# Fitting a helical minibinder to a Rhodococcus LuxR family regulator

This site on a LuxR family transcriptional regulator from Rhodococcus poses a mixed chemical problem. Small alanines and larger hydrophobic side chains lie among arginines, lysines and exposed backbone, so a binder must cover greasy surface without stranding polar groups. Every structure here was modeled, so each effect on binding is a prediction rather than a measurement.

Target sequence: MTTASLDHLRPPQIHAVPGQAHPMARGLRRPHLSPREIEVLLHWLRCDSKNEVAAGLFLSIGTVNTHLARIRTKYRDVGRSAPTKAALVARAVQDGLIELHEL

Starting binder, 77 residues: MTEERDRRRREDVRAIRELLELIKKRAGGRQVRRVVRYLLRILRNDDDDDAASTVNAAEIKRAIKEFLREFERERED

The predicted pose of the binder on its target:
Amino acid sequence: MTTASLDHLRPPQIHAVPGQAHPMARGLRRPHLSPREIEVLLHWLRCDSKNEVAAGLFLSIGTVNTHLARIRTKYRDVGRSAPTKAALVARAVQDGLIELHEL
Amino acid sequence: MTEERDRRRREDVRAIRELLELIKKRAGGRQVRRVVRYLLRILRNDDDDDAASTVNAAEIKRAIKEFLREFERERED
Repeated sequence: MTTASLDHLRPPQIHAVPGQAHPMARGLRRPHLSPREIEVLLHWLRCDSKNEVAAGLFLSIGTVNTHLARIRTKYRDVGRSAPTKAALVARAVQDGLIELHEL
Repeated sequence: MTEERDRRRREDVRAIRELLELIKKRAGGRQVRRVVRYLLRILRNDDDDDAASTVNAAEIKRAIKEFLREFERERED
């Protein structure tokens, strides 16, 4: 039944796609963060509280949390989960989003 | 699936260890201590709403403290 193949379900099983095995794709798999997500992330990494982020960006706490959750999901989707703020710092530094002196 | 999640958590701890090594190579002792204190402070603040953050935080905290102890030992000047 082509249904299984029409789900186009199976091509991924042949993940031997050249790009998949490429070390650069995994080592450089950056999430596609929007400018606003980057702005929220960087503020949160340099602030002691989400309240400071919200005040500085004129956002509600709920909106700040929504952005941070989206950022974490995007990192998880590329295989670089960052469930803690400390892990997010590591990811941001690895990706060149923030320099050490800016912490 | 659960195995994969645990693997990703270990990868996160590894990423932090790699960051700490980068700091050790590229930063002066004062900056290293500043960054380490920053990391420990944010881990203590617990202001994350991530369901898994507590488990990873404990492992990360342990790694950072071990790094700091080793770093201070090497700088016995």

Each mutant was built on and compared with the reference, the best design so far. Edited residues belong to the binder, and their contact partners to the target.

## Helix 1 and the surrounding contacts

Asn56Ile replaced a loop residue that only brushed target Pro83 and Thr84. It seemed to leave predicted affinity intact. Isoleucine packed against both, but the binder lost contacts with target Leu45 and Lys50, which may have cancelled the benefit.

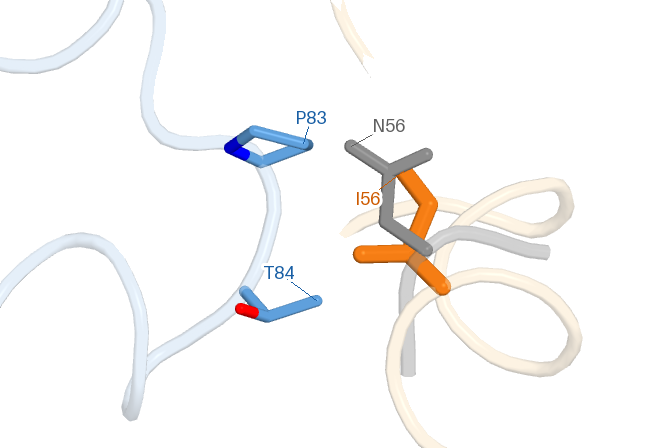
Asn56Ile beside target Pro83 and Thr84, with the old side chain gray, the new one orange and target residues blue. Here and below, any dashes link polar atoms that lie close in one sampled model; a bond that most other predictions lack is treated as absent in the text.

Next came Arg8Ile + Leu19Phe + Gln31Met + Asp50Glu. Arg8 had sat near the like-charged target Arg76, Leu19 had packed on Ala90 and Val93, Gln31 had grazed Leu100 and His101, and Asp50 had grazed Arg72. The predicted verdict was neutral. Phe19 kept the same partners, Met31 reached Leu100, Glu50 formed a salt bridge with Arg72, and Ile8 had no steady contact. Position 19 apparently had room for a ring.

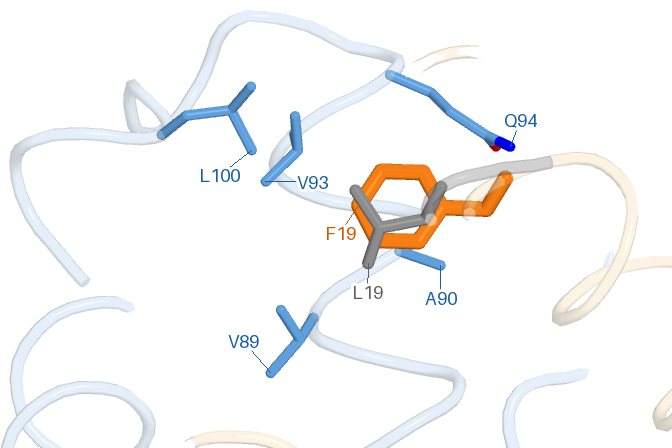
Leu19Phe near target Ala90 and Val93.

In Glu11Ala + Asp12Glu + Leu43Asp + Ala57Asn, Asp12 had packed on target Pro83 and paired with Arg91, while Leu43 had rested on Ala86. Glu11 had skimmed Gly79 and Arg91, and Ala57 had skimmed Thr84. The mutant was predicted to associate less readily than the reference. Glu12 lost the salt bridge and hardly reached Pro83 or Thr84, and the other three made no steady contact. Putting a carboxylate where leucine had covered alanine plausibly contributed.

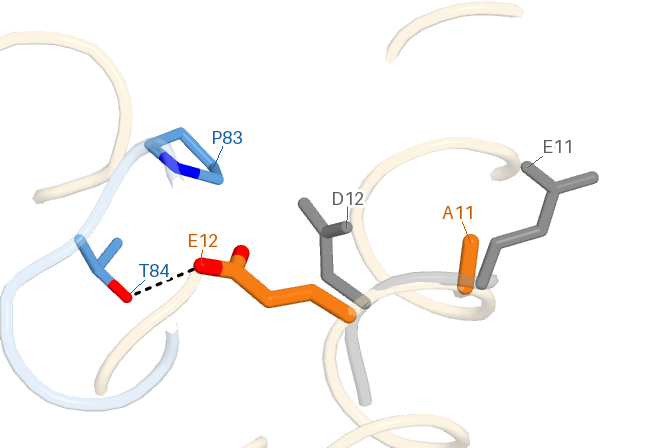
Asp12Glu and Glu11Ala with target Pro83 and Thr84, the old binder overlaid on the new pose.

Ala15Val enlarged a residue just within reach of target Ala90, Arg91 and Gln94. The predicted effect was that binding became neither stronger nor weaker. Valine packed on Ala87 and Arg91, perhaps burying too little extra surface to matter.

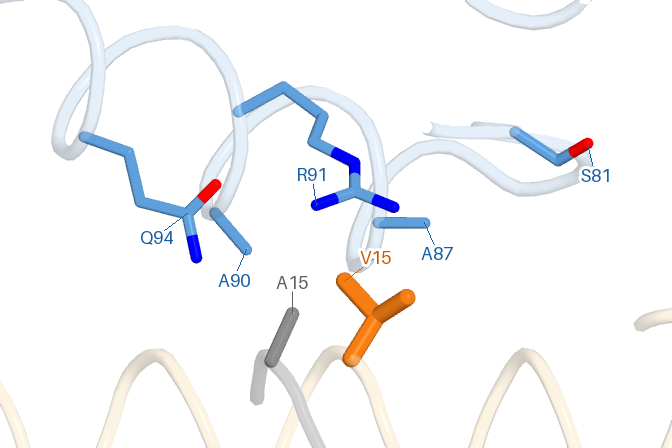
Ala15Val among target Ala87, Ala90 and Arg91.

Arg8Ala + Gln31Met + Arg34Phe + Arg41Gln changed the residues near target Arg76 and Leu100, along with Arg34, which hydrogen-bonded to the Leu103 backbone, and Arg41, which paired with target Asp48. Together they seemed to diminish predicted affinity. Met31 and Phe34 packed on Leu100 and Leu103 respectively, Ala8 grazed Pro83, and Gln41 lost its partner. The added packing probably could not repay two lost polar links.

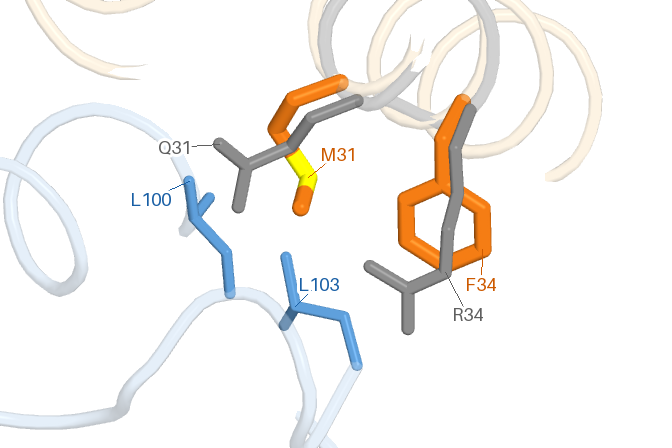
Arg34Phe and Gln31Met with target Leu100 and Leu103, the old binder overlaid on the new pose.

Ala15Ser + Leu19Tyr + Ile23Thr + Leu43Glu altered residues facing target Ala90, Val93, Leu100 and Ala86. The computed verdict was a large loss. No reliable pose emerged, so the new contacts were unknown. All four edits added polarity to a nonpolar face, which would be costly to strip of water.

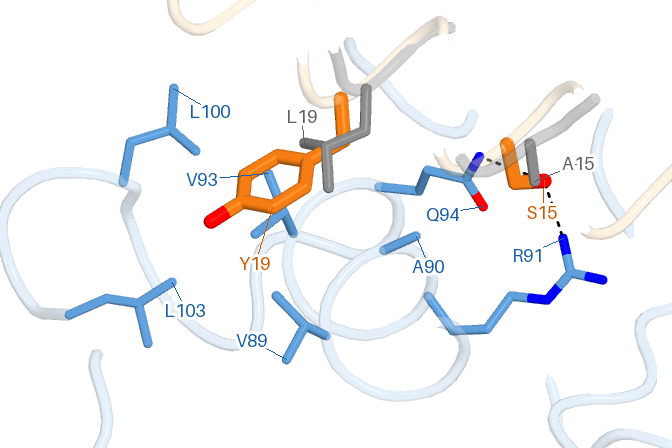
Leu19Tyr and Ala15Ser with target Ala90, Arg91 and Val93.

Ala15Ser + Arg34Glu + Asp50Gly + Asn56Met changed the residue bonded to the target Leu103 backbone and three with light contacts, near Arg91, Arg72 and Thr84. This mutant was predicted to associate less readily. Ser15 hydrogen-bonded to Arg91 and Met56 packed on Thr84, but Glu34 and Gly50 held nothing steadily. Glutamate cannot donate arginine's hydrogen bond, and glycine may have loosened helix 3.

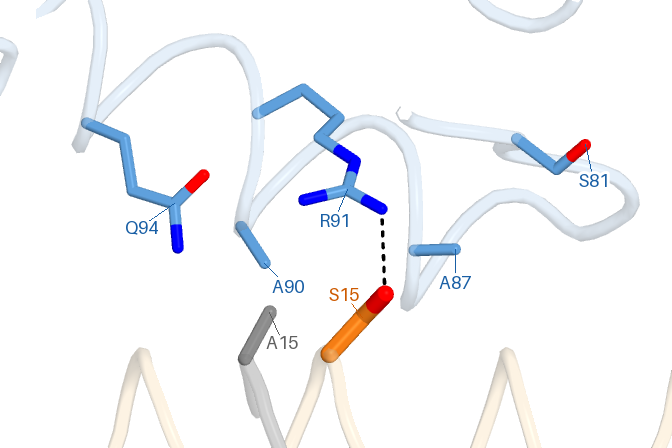
Ala15Ser near target Ala87, Ala90 and Arg91.

Asp12Gln + Ala15Leu + Arg30Ala + Asp46Glu changed the salt-bridge partner of target Arg91, the small alanine nearby, and two residues without steady contacts. The predicted effect was stronger binding, and this mutant became the reference. Gln12 stayed on Pro83 and traded the salt bridge for a hydrogen bond to Thr84, while Ala30 and Glu46 remained unengaged. Leu15 spanned Ala87, Ala90 and Arg91. Reaching further than valine may have helped, although no mutant isolated that edit.

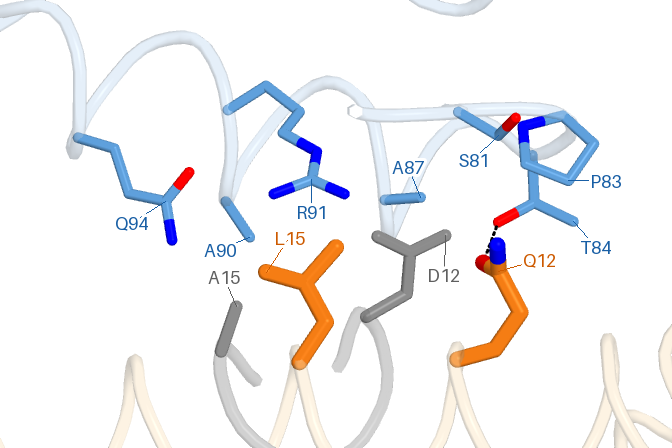
Asp12Gln and Ala15Leu with target Pro83, Thr84, Ala87, Ala90 and Arg91.

## The target's C-terminus and the Thr84 edge

In Leu22Arg + Ala27Leu + Val35Lys + Ala51Glu, Leu22 had packed on target Met24, Ala27 and Val35 had brushed Leu100 and Leu103 respectively, and Ala51 had no steady partner. The set seemed to enhance predicted affinity, and all four edits were carried forward. Arg22 packed on Leu100, Leu27 only grazed it, and Glu51 was unengaged. Lys35 hydrogen-bonded to the backbone of Leu100 and Leu103, while binder Arg34 lost its backbone bonds nearby. A lysine amine suits exposed backbone oxygens, a plausible part of the gain. Binder Glu18 also gained a hydrogen bond to target Gln94.

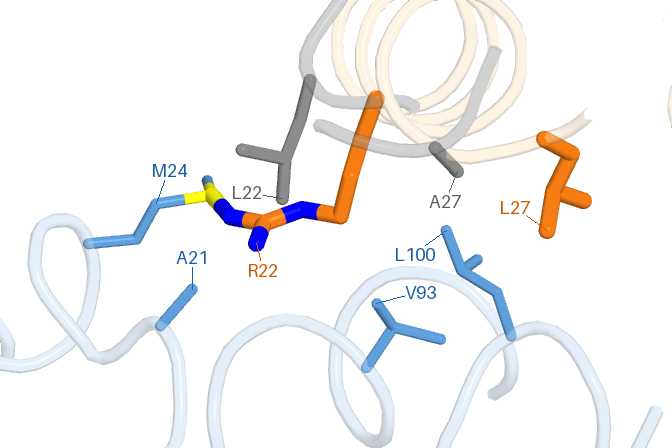
Leu22Arg and Ala27Leu near target Met24 and Leu100.

Ala57Lys changed a helix 4 residue that now had no steady contact. The predicted verdict was a gain, and it joined the reference. Lysine only skimmed target Thr84, while binder Gln12 found a hydrogen bond to target Ser81 and two other polar links disappeared. These contacts did not clearly explain the improvement.

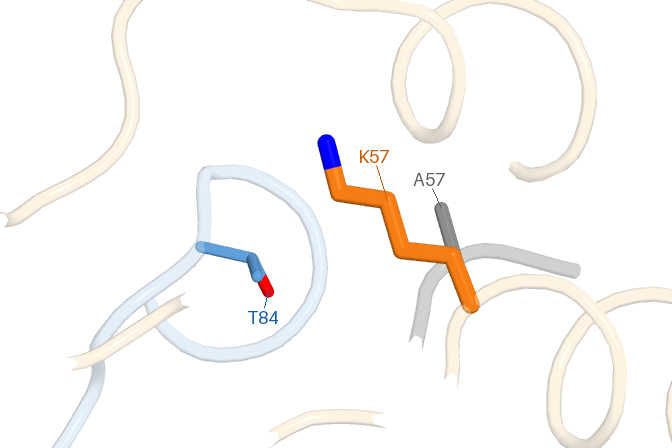
Ala57Lys beside target Thr84.

## Helix 2, the acidic loop and their neighbors

Ile42Val shortened a side chain lying on target Lys85 and Ala86. The mutant was predicted to associate about as readily as the reference, and the edit was not kept. Valine held both contacts, suggesting that the extra carbon was dispensable.

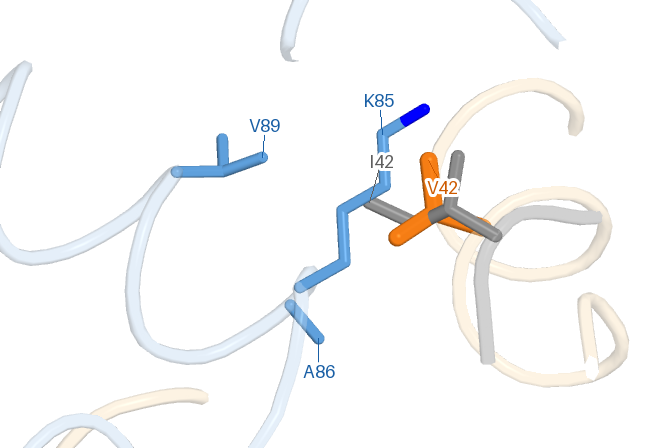
Ile42Val against target Lys85 and Ala86.

Asn45Gln + Asp47Glu + Asp48Phe + Val55Leu enlarged four loop residues. Asn45 had grazed target Asp48, Asp47 had packed on Trp44 and Lys50, binder Asp48 on Thr84, and Val55 on Pro83 and Thr84. The computed effect was weaker binding. Gln45 packed on target Asp48, but the other three lost their contacts. Short side chains probably fitted this stretch better, with acids suiting its basic surroundings.

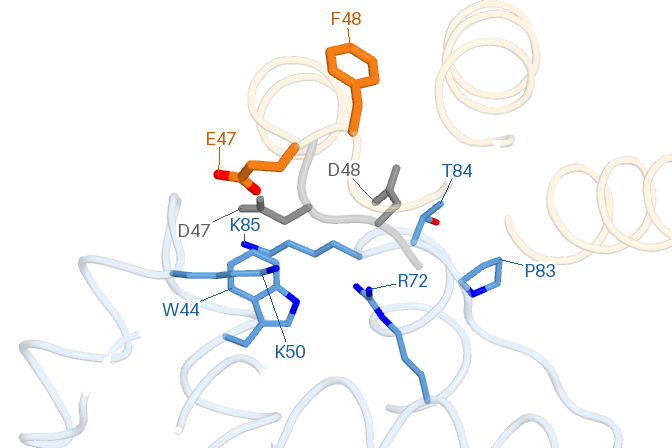
Asp47Glu and Asp48Phe with target Trp44, Lys50 and Thr84, among others.

Lys35Val reverted the residue that bonded to the backbone of target Leu100 and Leu103 and packed on Leu103. It seemed to diminish predicted affinity. Valine still packed on Leu103 but made neither hydrogen bond. As a lone edit, it tied the loss to this position, most likely through the missing amine.

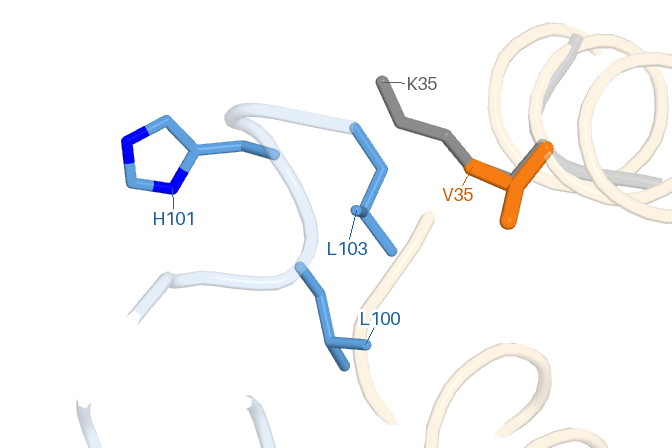
Lys35Val beside target Leu100, His101 and Leu103.

Arg8Ala removed a charge that no longer had a steady target contact. The computed verdict was neutral. Alanine made no contact either, consistent with a position outside the interface.

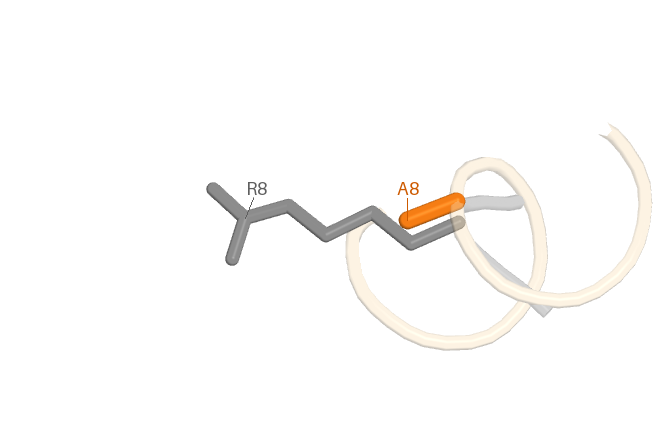
Arg8Ala, with no target residue close enough to be drawn.

In Glu18Gln + Leu43Ile + Ala52Ser + Lys57Tyr, Glu18 had hydrogen-bonded to target Gln94 and Ala52 had packed on Pro83, while Leu43 and Lys57 had just touched Ala86 and Thr84 respectively. The mutant was predicted to associate less readily. Ile43 and Tyr57 packed more fully on those partners, but Gln18 lost its bond and Ser52 left Pro83. Those losses may have outweighed the packing.

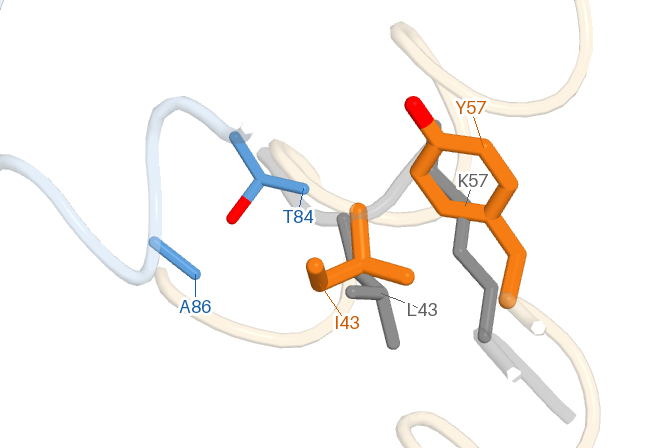
Leu43Ile and Lys57Tyr with target Ala86 and Thr84.

Glu18Asp + Tyr38Ala + Arg41Glu + Ile42Leu changed the partners of target Gln94, Asp48, Lys85 and Ala86, along with Tyr38, which had bonded to the Leu45 backbone and packed on Val89 and Leu103. The predicted effect was much weaker binding. Only Leu42 kept a contact, with Lys85. Removing the ring and reversing the charge opposite target Asp48 were both plausible causes.

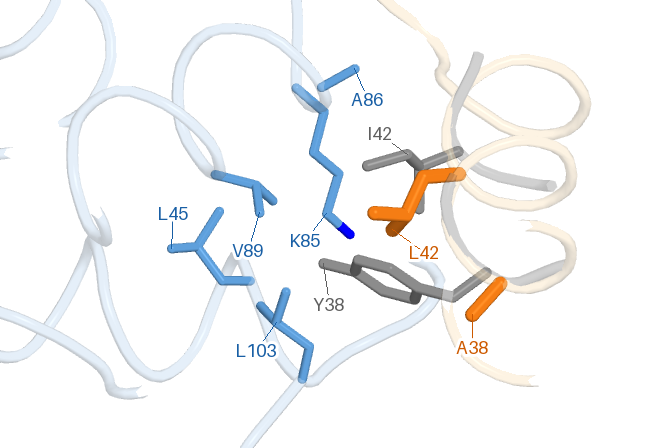
Ile42Leu and Tyr38Ala with target Leu45, Lys85, Ala86, Val89 and Leu103.

Glu18Asn + Leu27Phe + Lys35Ile + Asn45Asp replaced the hydrogen-bond partners of target Gln94 and the C-terminal backbone, a leucine now packed on Leu100, and an asparagine grazing target Asp48. The set seemed to diminish predicted affinity sharply. The pose shifted, with Phe27 and Ile35 on Leu100 and positions 18 and 45 unengaged. As with valine, hydrophobic contact at 35 apparently could not replace lysine's bonds, and Asp45 may have repelled target Asp48.

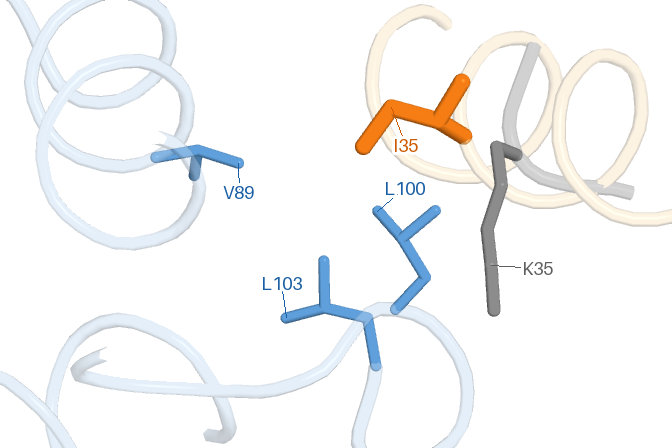
Lys35Ile near target Val89, Leu100 and Leu103, the old binder overlaid on the new pose.

In Arg22Lys + Arg41Asn + Asp48Gln + Asp49Val, Arg22 had packed on target Leu100, Arg41 had paired with target Asp48, and binder Asp48 had rested on Thr84. Asp49 had packed on Arg72 and Pro83, bonding backbone to backbone with the latter. The predicted verdict was a large loss. The pose moved, Lys22 kept only glancing contacts, Asn41 made a hydrogen bond in place of the salt bridge, and Gln48 and Val49 disengaged. Removing two acids beside a basic patch probably helped unseat the loop.

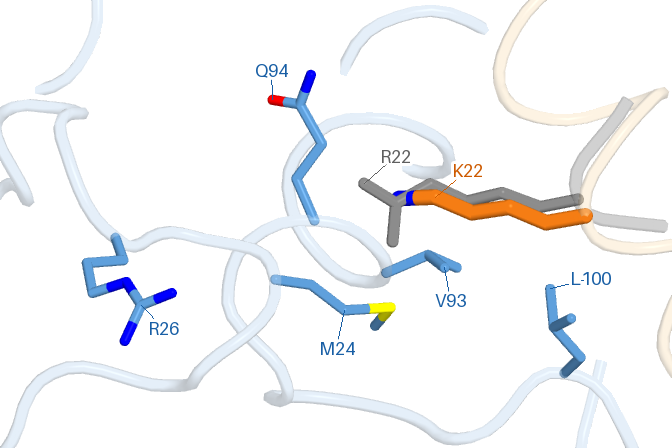
Arg22Lys near target Val93, Gln94 and Leu100.

## What this target wants from a binder

The best design carried Asp12Gln + Ala15Leu + Leu22Arg + Ala27Leu + Arg30Ala + Val35Lys + Asp46Glu + Ala51Glu + Ala57Lys. It was predicted to bind far better than the start, with a confidently modeled interface.

Final binder: MTEERDRRRREQVRLIRELLERIKKRLGGAQVRRKVRYLLRILRNEDDDDEASTVNKAEIKRAIKEFLREFERERED

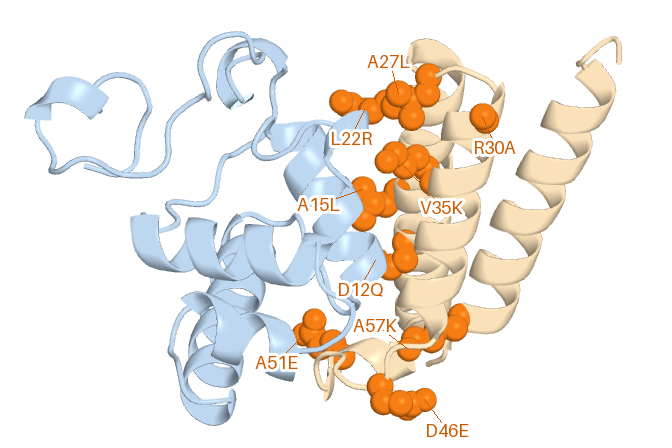
The whole final complex, with the target pale blue, the binder pale orange and side chains that differ from the start as orange spheres.

The predictions favored a nonpolar center, with binder Leu15, Ile16, Leu19, Ile23 and Ile42 covering target Ala86, Ala87, Ala90, Val93 and Leu100. Valine was tolerated at 42, as was phenylalanine at 19 alongside other edits. Binder Tyr38 combined ring packing with a bond to the target Leu45 backbone, and Arg22, Arg26 and Leu27 enclosed target Leu100.

Around that center, they favored specific polar partners. Lysine at 35, bonded to the target's C-terminal backbone, had direct support from its reversion, and Lys57 helped alone for unclear reasons. Support was less direct for binder Gln12 at target Ser81, Glu18 at Gln94, Arg41 at Asp48 and Glu51 at Arg76. The stretch along target Trp44, Lys50, Arg72, Pro83 and Thr84 appeared to suit short aspartates at binder positions 47 to 49, plus compact Ala52 and Val55.

The predictions disfavored hydrophobic replacements for Lys35. They also disfavored combinations that made the central face polar, enlarged or neutralized the loop aspartates, or removed Tyr38 or Arg41, though those mutants could not pin the loss on any single edit.